Side-chain replacements in a nanobody against a multiphosphoryl transfer protein

The target is an Endozoicomonas multiphosphoryl transfer protein, or possibly one domain of it: MLKLEKRQIFLQQEAESKQEALQLAGKKMLETGLVSADYLPGIHARESLASTFLDNGIAIPHGMPELRRAIKKTGVVVVQFPEGVEWGVNQLVFLAFGIAAQCHEHLRILGGLTRVLDNRPLCHYLARTREPEIIVDALEGKPLPGLGSLGEWQKAYLNQSQRETCERGWVSRACTKSNELTREYLIHNINGLHARCGSAFIAALTHYDARVYVRNVSKNGEYVNGRSLVKLLGLELVCGETLGIRLSGLHAFDALKRLDQLFQKSFF

The starting binder is this nanobody: QVQLVESGGGLVQPGRSLRLSCAASGYTISYAQMAWYRQAPGKQRELVASILPFGITRYADSVKGRFTISRDNGKNTVYLQMNSLKPEDTAVYYCNVRFQDYWGQGTQVTVSS

Co-folded model of the target and the binder:
């Protein structure tokens, strides 16, 4: 069973390229005492022979076998990139497992990784979690609180609104580094999206840290600030027209769930 | 020049076993994710199994518990042991270096009574 400690997990990291991500993973392996500095160039060399991208937003950067003496301790670091790092054509990495292994016969360090790789909703959840314990628990095969309902809900909403663009993977080209969520709502209210509806829309978003842009899809309008009542009403949405929404940022998914609940009410 | 050559296909009865081999030349498989794909008539090519660095293996749900992927780095060869074969396993089986455009020519597997 993989033994991973919270101090080996580095959430919310950023890298603008594969090379920067490899450097960061190597730096974290150095800082946690797994390797000496002599190991780090070997990580780049190893990646050039064959990509360490596995699938579902996961890569396993590691060094050349001949640099084994630069490994001080067998172990793993986990580096999370919530915005994704381009690893190859149509390949984004959100979790890099930096591996230092002194012995080739037993790399059971990653015994839980197959379980994670086979569970696409879990990969999406781990890519966004802010709790290192969740990554540890997932790799140890422990039950995760709320994953079933959250993962199923997130999958259903994402697939429903981004089916054709995201269905091939967690991170299709259309769902790239923007982390944008989109949704369209048919306006059922006979009076359209009037001031009372608009005020309820704005109020529903108040406590969510998300960027919200809206447009009238039926009129092929431009996106405007969805937190502005004036701009929202300026869309002039009437009954039978479609409101388009783009959401991004920390609470984008939660804001989307709240808006879905709001639009199921009788006066939308 | 990279070359992948599959062998070991054939006609077998349901419930029987076959072992496929994929010999690689011009490419060292020990560093790569190697995979077996299959394509049945009129269907899209699908991933059957892959073998990753550090002994990690993955399987399509339809073959879990029946198929085993392995490799011999000394022979630069990947294997697919196929047990308890079913008629729906009938396909051309291809060896591939995942995420690169290196494919074998394929070997036919036919499972019928």
């Amino acid at each position: 069973m993989l033994k991973l400690e919270k101090r080996q997990i580095f959430l919310q990291q950023e890298a603008e390229s594969k090379q920067e991500a490899l450097q960061l993973a190597g730096k974290k392996m150095l800082e946690t005492g797994l390797v000496s500095a002599d190991y780090l160039p070997g990580i780049h060399a190893r990646e050039s022979l064959a990509s360490t991208f596995l699938d579902n937003g996961i890569a396993i950067p590691h060094g050349m076998p001949e640099l084994r003496r630069a490994i001080k301790k067998t172990g793993v670091v986990v580096v999370q990139f919530p915005e994704g790092v381009e690893w190859g054509v149509n390949q984004l990495v959100f979790l890099a497992f930096g591996i230092a292994a002194q012995c080739h016969e037993h790399l059971r360090i990653l015994g839980g990784l197959t379980r994670v790789l086979d569970n696409r909703p879990l990969c999406h959840y781990l890519a966004r979690t802010r709790e290192p314990e969740i990554i540890v628990d997932a790799l140890e095969g422990k039950p995760l609180p709320g994953l079933g309902s959250l993962g199923e809900w997130q999958k259903a909403y994402l697939n429903q609104s981004q089916r054709e663009t995201c269905e091939r993977g967690w991170v299709s080209r259309a769902c790239t580094k923007s982390n944008e969520l989109t949704r369209e709502y048919l306006i059922h209210n006979i009076n359209g999206l009037h001031a009372r509806c608009g005020s309820a829309f704005i109020a529903a978003l108040t406590h969510y840290d998300a960027r919200v842009y809206v447009r009238n899809v039926s009129k092929n309008g431009e996106y405007v600030n969805g937190r502005s009542l004036v701009k929202l009403l300026g869309l002039e949405l009437v009954c039978g027209e479609t409101l388009g929404i783009r959401l991004s940022g920390l609470h984008a998914f939660d804001a989307l769930k709240r808006l879905d609940q709001l639009f199921q009410k009788s006066f939308f | 020049q990279v070359q992948l050559v599959e062998s070991g296909g054939g006609l077998v009865q349901p419930g029987r076993s076959l072992r496929l081999s994929c010999a690689a030349s011009g490419y060292t498989i020990s560093y790569a994710q190697m995979a077996w794909y299959r394509q049945a008539p009129g269907k899209q090519r699908e991933l059957v199994a892959s073998i990753l660095p550090f002994g990690i293996t993955r399987y399509a749900d339809s073959v879990k518990g029946r198929f085993t992927i392995s490799r011999d780095n000394g022979k630069n060869t990947v294997y697919l042991q196929m047990n308890s074969l079913k008629p729906e396993d009938t396909a051309v089986y291809y060896c591939n270096v995942r995420f690169q455009d290196y494919w074998g020519q394929g070997t036919q597997v036919t499972v019928s009574s």

All structures and binding outcomes here come from computation, not measurement. Residues are numbered sequentially along each chain, without an antibody numbering scheme.

The site centres on target loops carrying Phe53, Leu54, Asp55, Ile60 and His62. Flanking helices supply Arg46 and Leu49 in one stretch, and Leu110, Leu117 and Asp118 in another. The binder meets this surface with all three CDR loops. Each candidate is made from the running best, initially the starting nanobody, and compared with it.

Should R58D go into the affinity-maturation round? Prediction: No; it seems to undermine binding severely. The binder's Arg58, in CDR2, forms salt bridges with target Asp55 and Asp118, rests against Leu117 and hydrogen-bonds to that residue's backbone. With aspartate, the complex has no reliable pose. The likely cause is a negative charge placed between acidic groups that a positive one had joined.

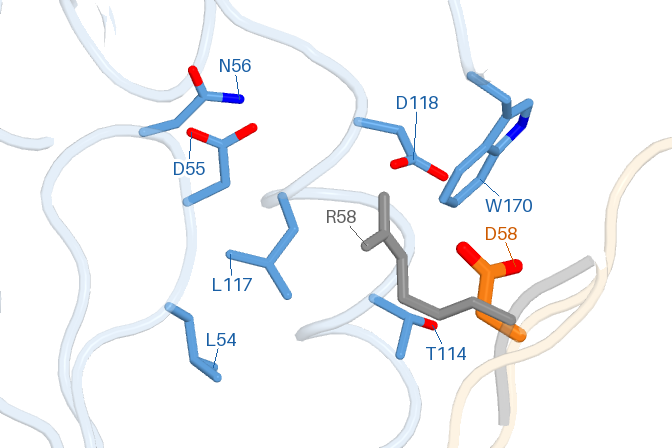
R58D near target Asp55, Leu117 and Asp118, with the old side chain gray, the new one orange and target residues blue. These views use one predicted model apiece and draw its polar contacts as dashes; a bond that most other predictions lack is treated as absent in the text.

Does the Y31F variant represent an improvement in binding? Prediction: No, a large regression. In CDR1, the binder's Tyr31 lies against target Arg46, Leu49 and Pro65 and makes a backbone hydrogen bond to Arg46. Phenylalanine removes only the hydroxyl, yet no dependable binding mode emerges. The contacts do not explain so large an effect.

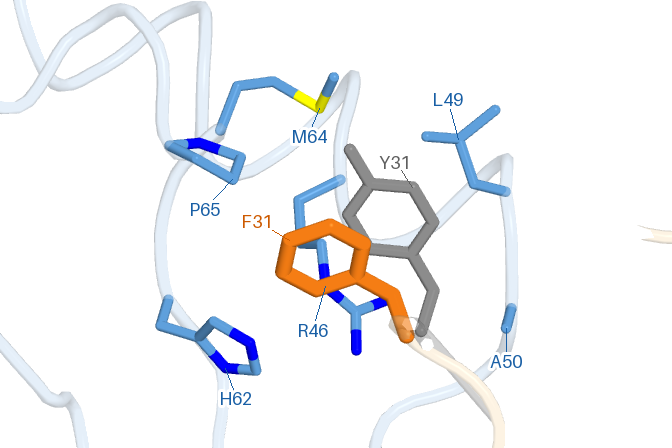
Y31F, laid onto the earlier pose, near target Arg46, Leu49 and Pro65.

What happens to affinity when A32I is introduced? Prediction: Affinity falls steeply. The binder's Ala32, also in CDR1, only grazes target Ala50, and the isoleucine variant cannot be placed with confidence. A bulky, branched side chain may crowd the interface or distort the loop.

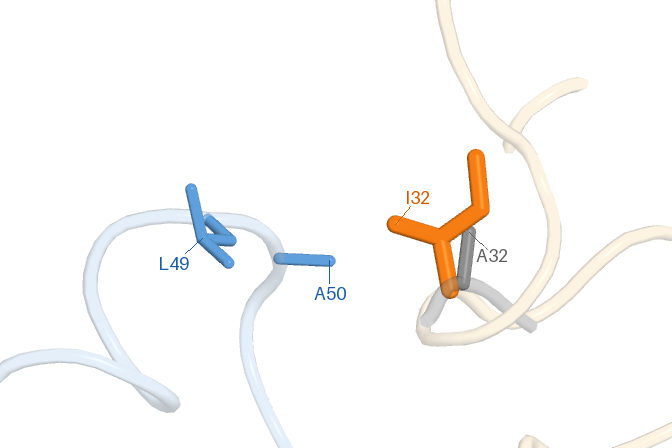
A32I, laid onto the earlier pose, near target Leu49 and Ala50.

How does Q33V+F99N change binding? Prediction: It erodes binding badly. The binder's Gln33, in CDR1, hydrogen-bonds to the backbone of target Phe53 and Leu54, while its Phe99, in CDR3, presses against those residues and Gln91. Valine has no polar group for such bonds, and asparagine offers little hydrophobic surface. No convincing pose remains, and either replacement could be responsible.

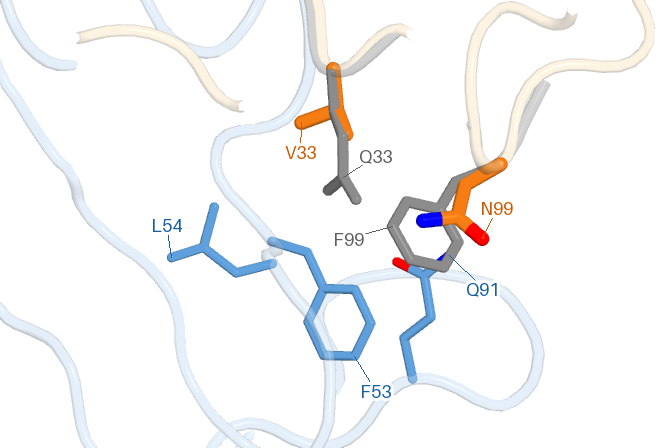
Q33V+F99N, laid onto the earlier pose, near target Phe53, Leu54 and Gln91.

Should P53D go forward into maturation? Prediction: Yes; it seems to boost binding. The binder's Pro53, in CDR2, touches target Ile60. Aspartate instead forms a salt bridge with target Arg46 and both hydrogen-bonds to and rests against His62. Binder Leu52 takes up contact with Ile60 as binder Phe54 leaves it, and binder Gln33 loses its bond to target Leu54. Pairing a carboxylate with this basic, polar patch apparently outweighs the losses. The candidate becomes the running best.

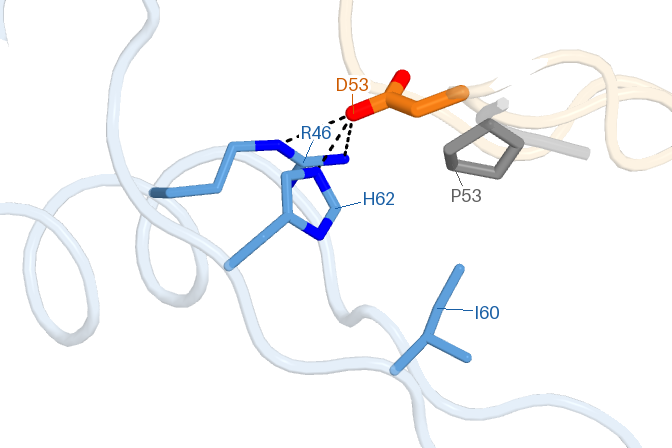
P53D near target Arg46, Ile60 and His62.

Is the R98T variant an improvement? Prediction: No, a large regression. The binder's Arg98, in CDR3, forms a salt bridge with target Asp55. Threonine, short and neutral, makes no lasting contact with the target. Binder Phe54 returns to target Ile60, but that evidently cannot make up for the missing charge pair.

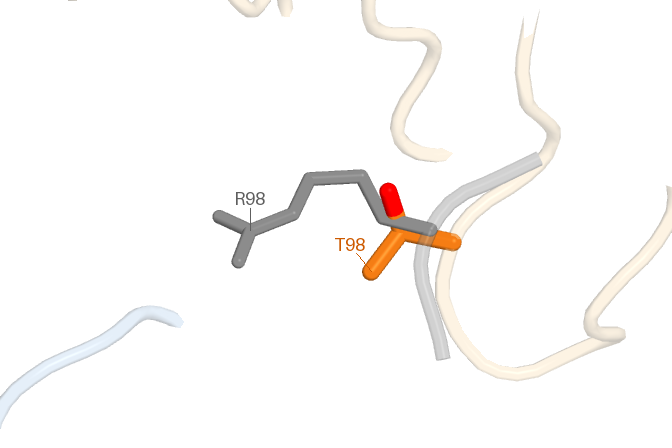
R98T, with the old binder laid onto the new pose and no target residue close enough to be drawn.

What happens to affinity with Y31L+R98E? Prediction: Affinity falls sharply. Leucine removes the binder's aromatic ring from target Arg46, Leu49 and Pro65, and glutamate puts a negative charge where the binder had paired with target Asp55. The pose becomes too uncertain to read. Both positions have already proved sensitive, so neither can be singled out.

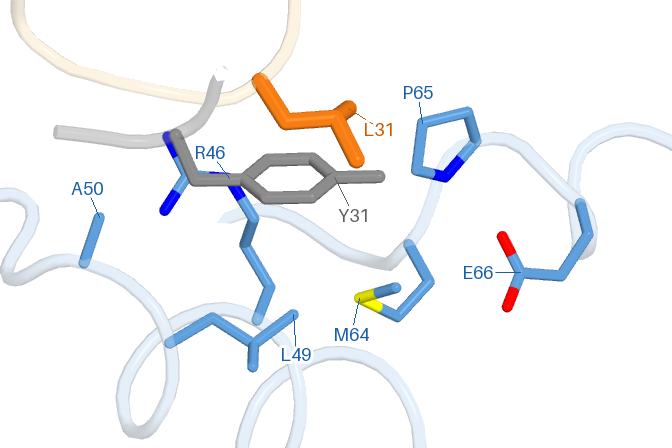
Y31L near target Arg46, Leu49 and Pro65.

How does F54M change binding? Prediction: It boosts binding. In the running best, the binder's Phe54, in CDR2, sits against target His62, Ile99, Ala101 and Leu110. Methionine keeps His62 and reaches His106, with which it also makes a backbone hydrogen bond. Nearby, binder Ile56 trades target Leu110 for Ile60, binder Arg58 stops leaning on Leu117, and binder Asp61 comes close to the like-charged target Asp118. A slimmer, more flexible side chain may let the loop settle against His106. This candidate is the new running best.

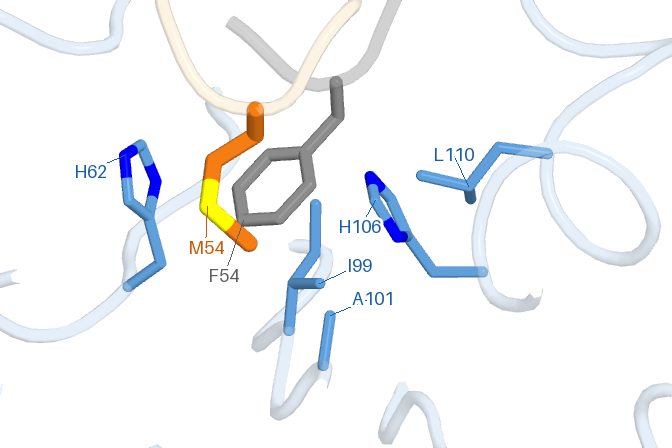
F54M near target His62, Ile99, His106 and Leu110.

Should Y31W go into the maturation round? Prediction: Optional; binding seems about the same. Tryptophan preserves the binder's contacts with target Arg46, Leu49 and Pro65, including the backbone hydrogen bond, and adds Met64 without clear benefit. Tyrosine and tryptophan both carry a polar group on an aromatic ring, which phenylalanine lacks. That may matter, although no side-chain hydrogen bond confirms it. The running best keeps Tyr31.

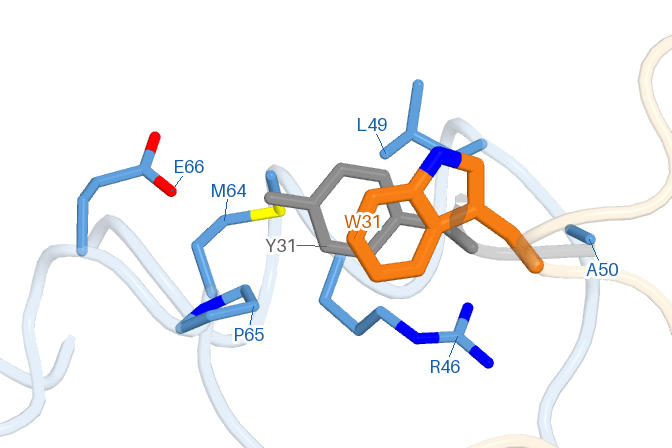
Y31W near target Arg46, Leu49, Met64 and Pro65.

Does R98Y+F99Y represent an improvement in binding? Prediction: No, a large regression. At binder position 98, the salt bridge to target Asp55 becomes a neutral hydrogen bond. Binder Phe99 had been lying against target Phe53, Leu54 and Asp55; tyrosine stays against only Phe53 and hydrogen-bonds to Asp55. Hydroxyls seem a poor exchange for charge and packing together, though this candidate cannot divide the cost between them.

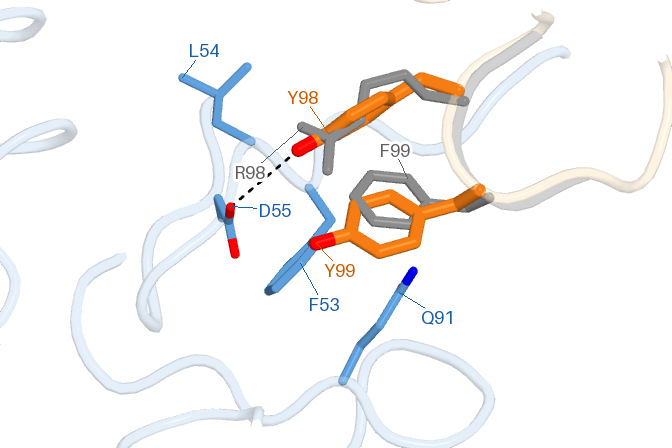
R98Y+F99Y, with the old binder laid onto the new pose, near target Phe53, Leu54 and Asp55.

What happens to affinity when L52M+R98T is introduced? Prediction: Affinity falls. In CDR2, the binder's Leu52 touches target Ile60, and methionine extends that contact to Thr52 and Leu54. Binder Arg58 also regains its packing with target Leu117. However, binder Thr98 holds no steady contact, and binder Phe99 slips off target Asp55. The lost salt bridge is the likelier cause, given the earlier R98T result, while methionine's own effect is unresolved.

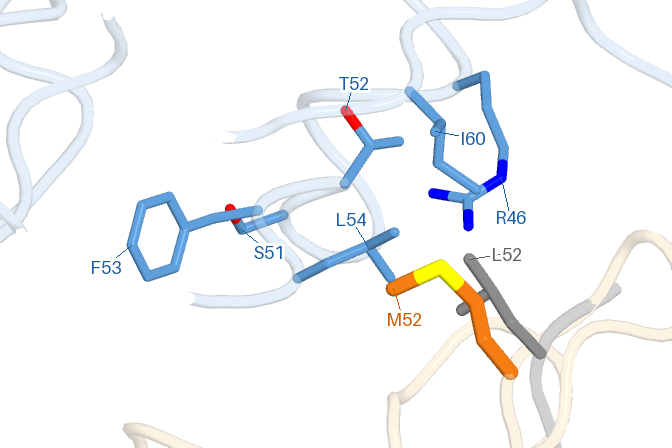
L52M near target Thr52, Leu54 and Ile60.

How does M54L change binding? Prediction: It leaves binding essentially as is. Like the binder's methionine, leucine nestles against target His62 and His106 and makes the backbone hydrogen bond to His106. It also touches target Ile99. The similar outcomes suggest that this spot suits a medium-sized aliphatic side chain, with no need for sulfur. Met54 stays.

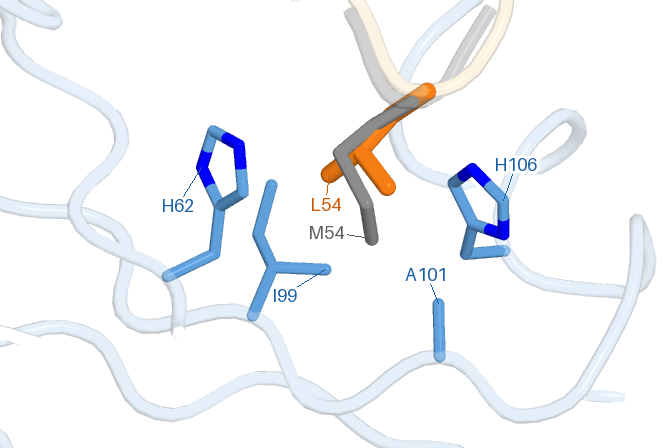
M54L near target His62, Ile99 and His106.

Should D53W go forward into maturation? Prediction: No; it seems to undermine binding severely. Tryptophan spreads across target Arg46, Thr52, Leu54, Ile60 and His62, but gives up the aspartate's salt bridge and hydrogen bond, and the binder shifts. Binder Gln33 loses the backbone of target Phe53, binder Leu52 moves from target Ile60 to Leu54, and binder Met54 moves from His62 to Leu110. Binder Phe99 gains a backbone hydrogen bond to target Gln91. Broader contact apparently cannot replace well-matched polar partners.

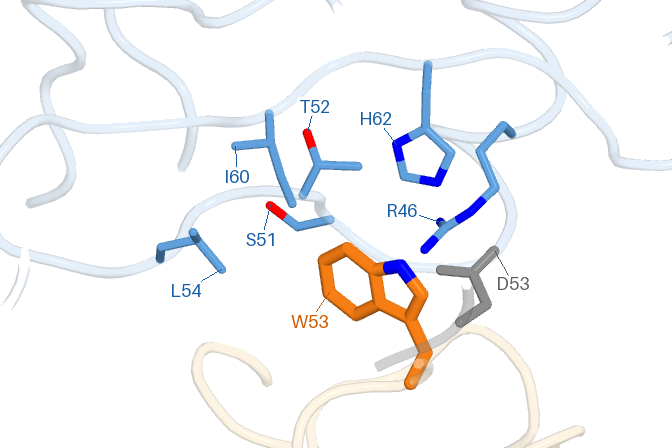
D53W near target Arg46, Thr52, Leu54, Ile60 and His62.

Is the L52I+Y59F variant an improvement? Prediction: Yes, an improvement. Both replacements lie in CDR2. Where the binder's Leu52 touched target Ile60, isoleucine leans on target Leu54, and binder Gln33 recovers its hydrogen bond to that residue's backbone. Binder position 59 only skims target Asp118, whether as tyrosine or phenylalanine. A closer fit around target Leu54 could explain the gain, but neither replacement is tested alone. Both enter the running best.

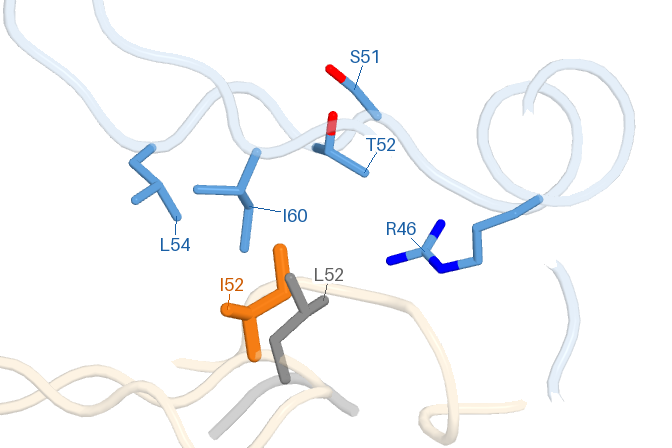
L52I near target Thr52, Leu54 and Ile60.

What happens to affinity when R98T is introduced into this running best? Prediction: Affinity falls. Threonine again forfeits the salt bridge to target Asp55 and finds no stable partner. Binder Gln33 also loses its bond to the backbone of target Leu54, and binder Ile56 leaves target Ile60. The arginine may therefore help seat the other loops as well.

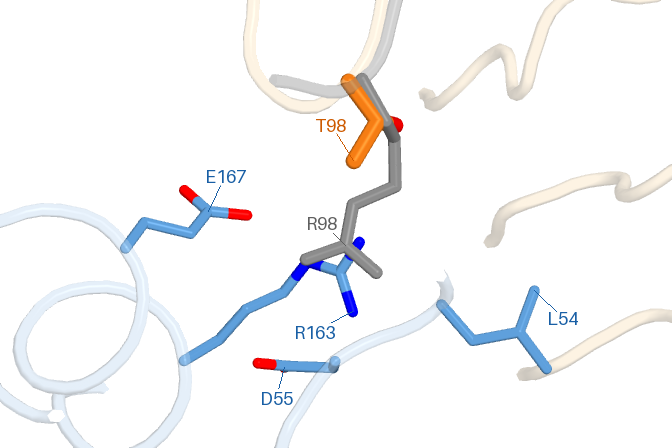
R98T near target Leu54 and Asp55.

How does D53P change binding? Prediction: It erodes binding badly. Restoring the binder's original proline removes the salt bridge to target Arg46 and the hydrogen bond to His62, and no credible pose is found. The starting nanobody does adopt a pose with proline, so the remodelled CDR2 may have come to depend on the aspartate.

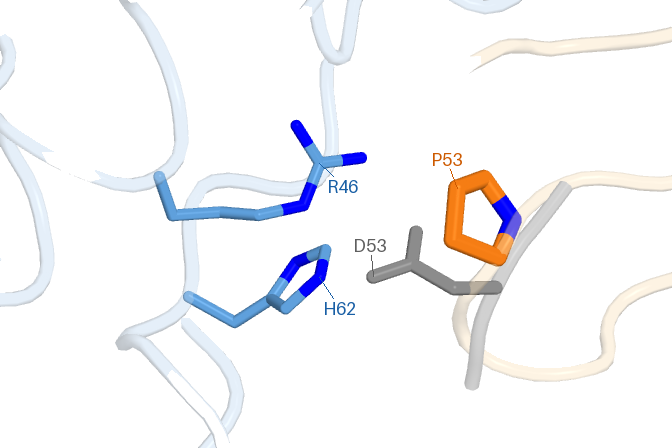
D53P, laid onto the earlier pose, near target Arg46 and His62.

Should R98Y go into the maturation round? Prediction: No; it seems to undermine binding. The binder's tyrosine reaches target Asp55 with a hydrogen bond, but the salt bridge is gone. Since threonine also falls short, the position appears to need positive charge as well as reach. Arg98 stays.

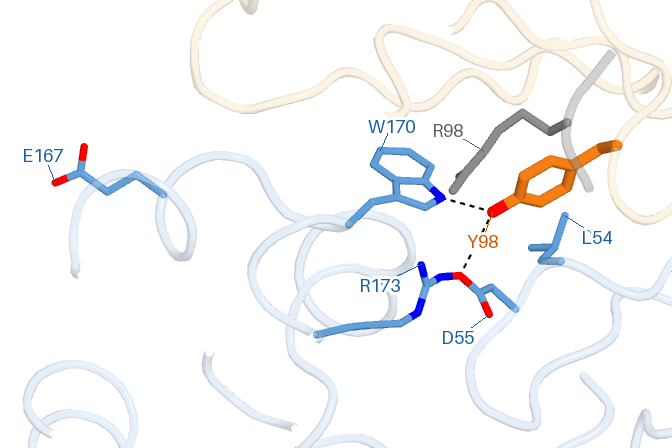
R98Y near target Leu54, Asp55 and Glu167.

The best design overall carries L52I+P53D+F54M+Y59F. It is predicted to bind far better than the starting nanobody, with a confidently modelled interface: QVQLVESGGGLVQPGRSLRLSCAASGYTISYAQMAWYRQAPGKQRELVASIIDMGITRFADSVKGRFTISRDNGKNTVYLQMNSLKPEDTAVYYCNVRFQDYWGQGTQVTVSS

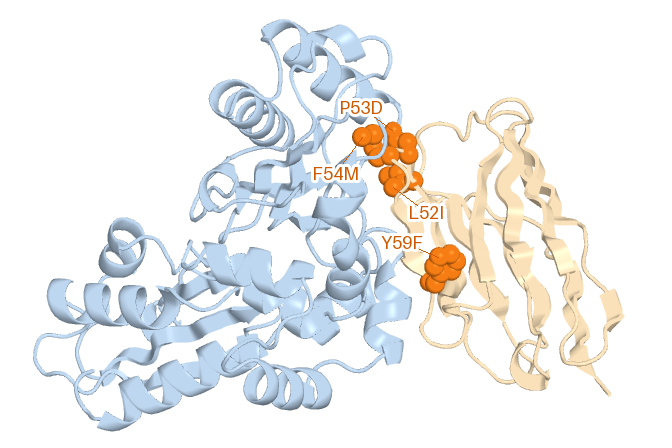
The final complex, with the target pale blue, the binder pale orange and side chains that differ from the start as orange spheres.

What does this target want from a binder? Above all, the predictions favor matched charges. Binder Arg58 and Arg98 pair with target Asp55, while target Asp118 is met by Arg58 and, in the final model, the binder's framework Lys64. A small acid at binder position 53 serves target Arg46 and His62.

Around these pairs, the predictions favor methionine or leucine at binder position 54, against target His62 and His106, and tyrosine or tryptophan at 31, against target Arg46, Leu49 and Pro65. They support keeping binder Gln33 and Phe99 on target Phe53 and Leu54, and adding Ile52 with Phe59, although these residues are judged only in combinations.

They disfavor an acid at binder position 58, loss of the positive charge at 98, proline or tryptophan at 53, phenylalanine at 31 and a bulky isoleucine at 32. Touching more of the target is not in itself enough to raise predicted affinity.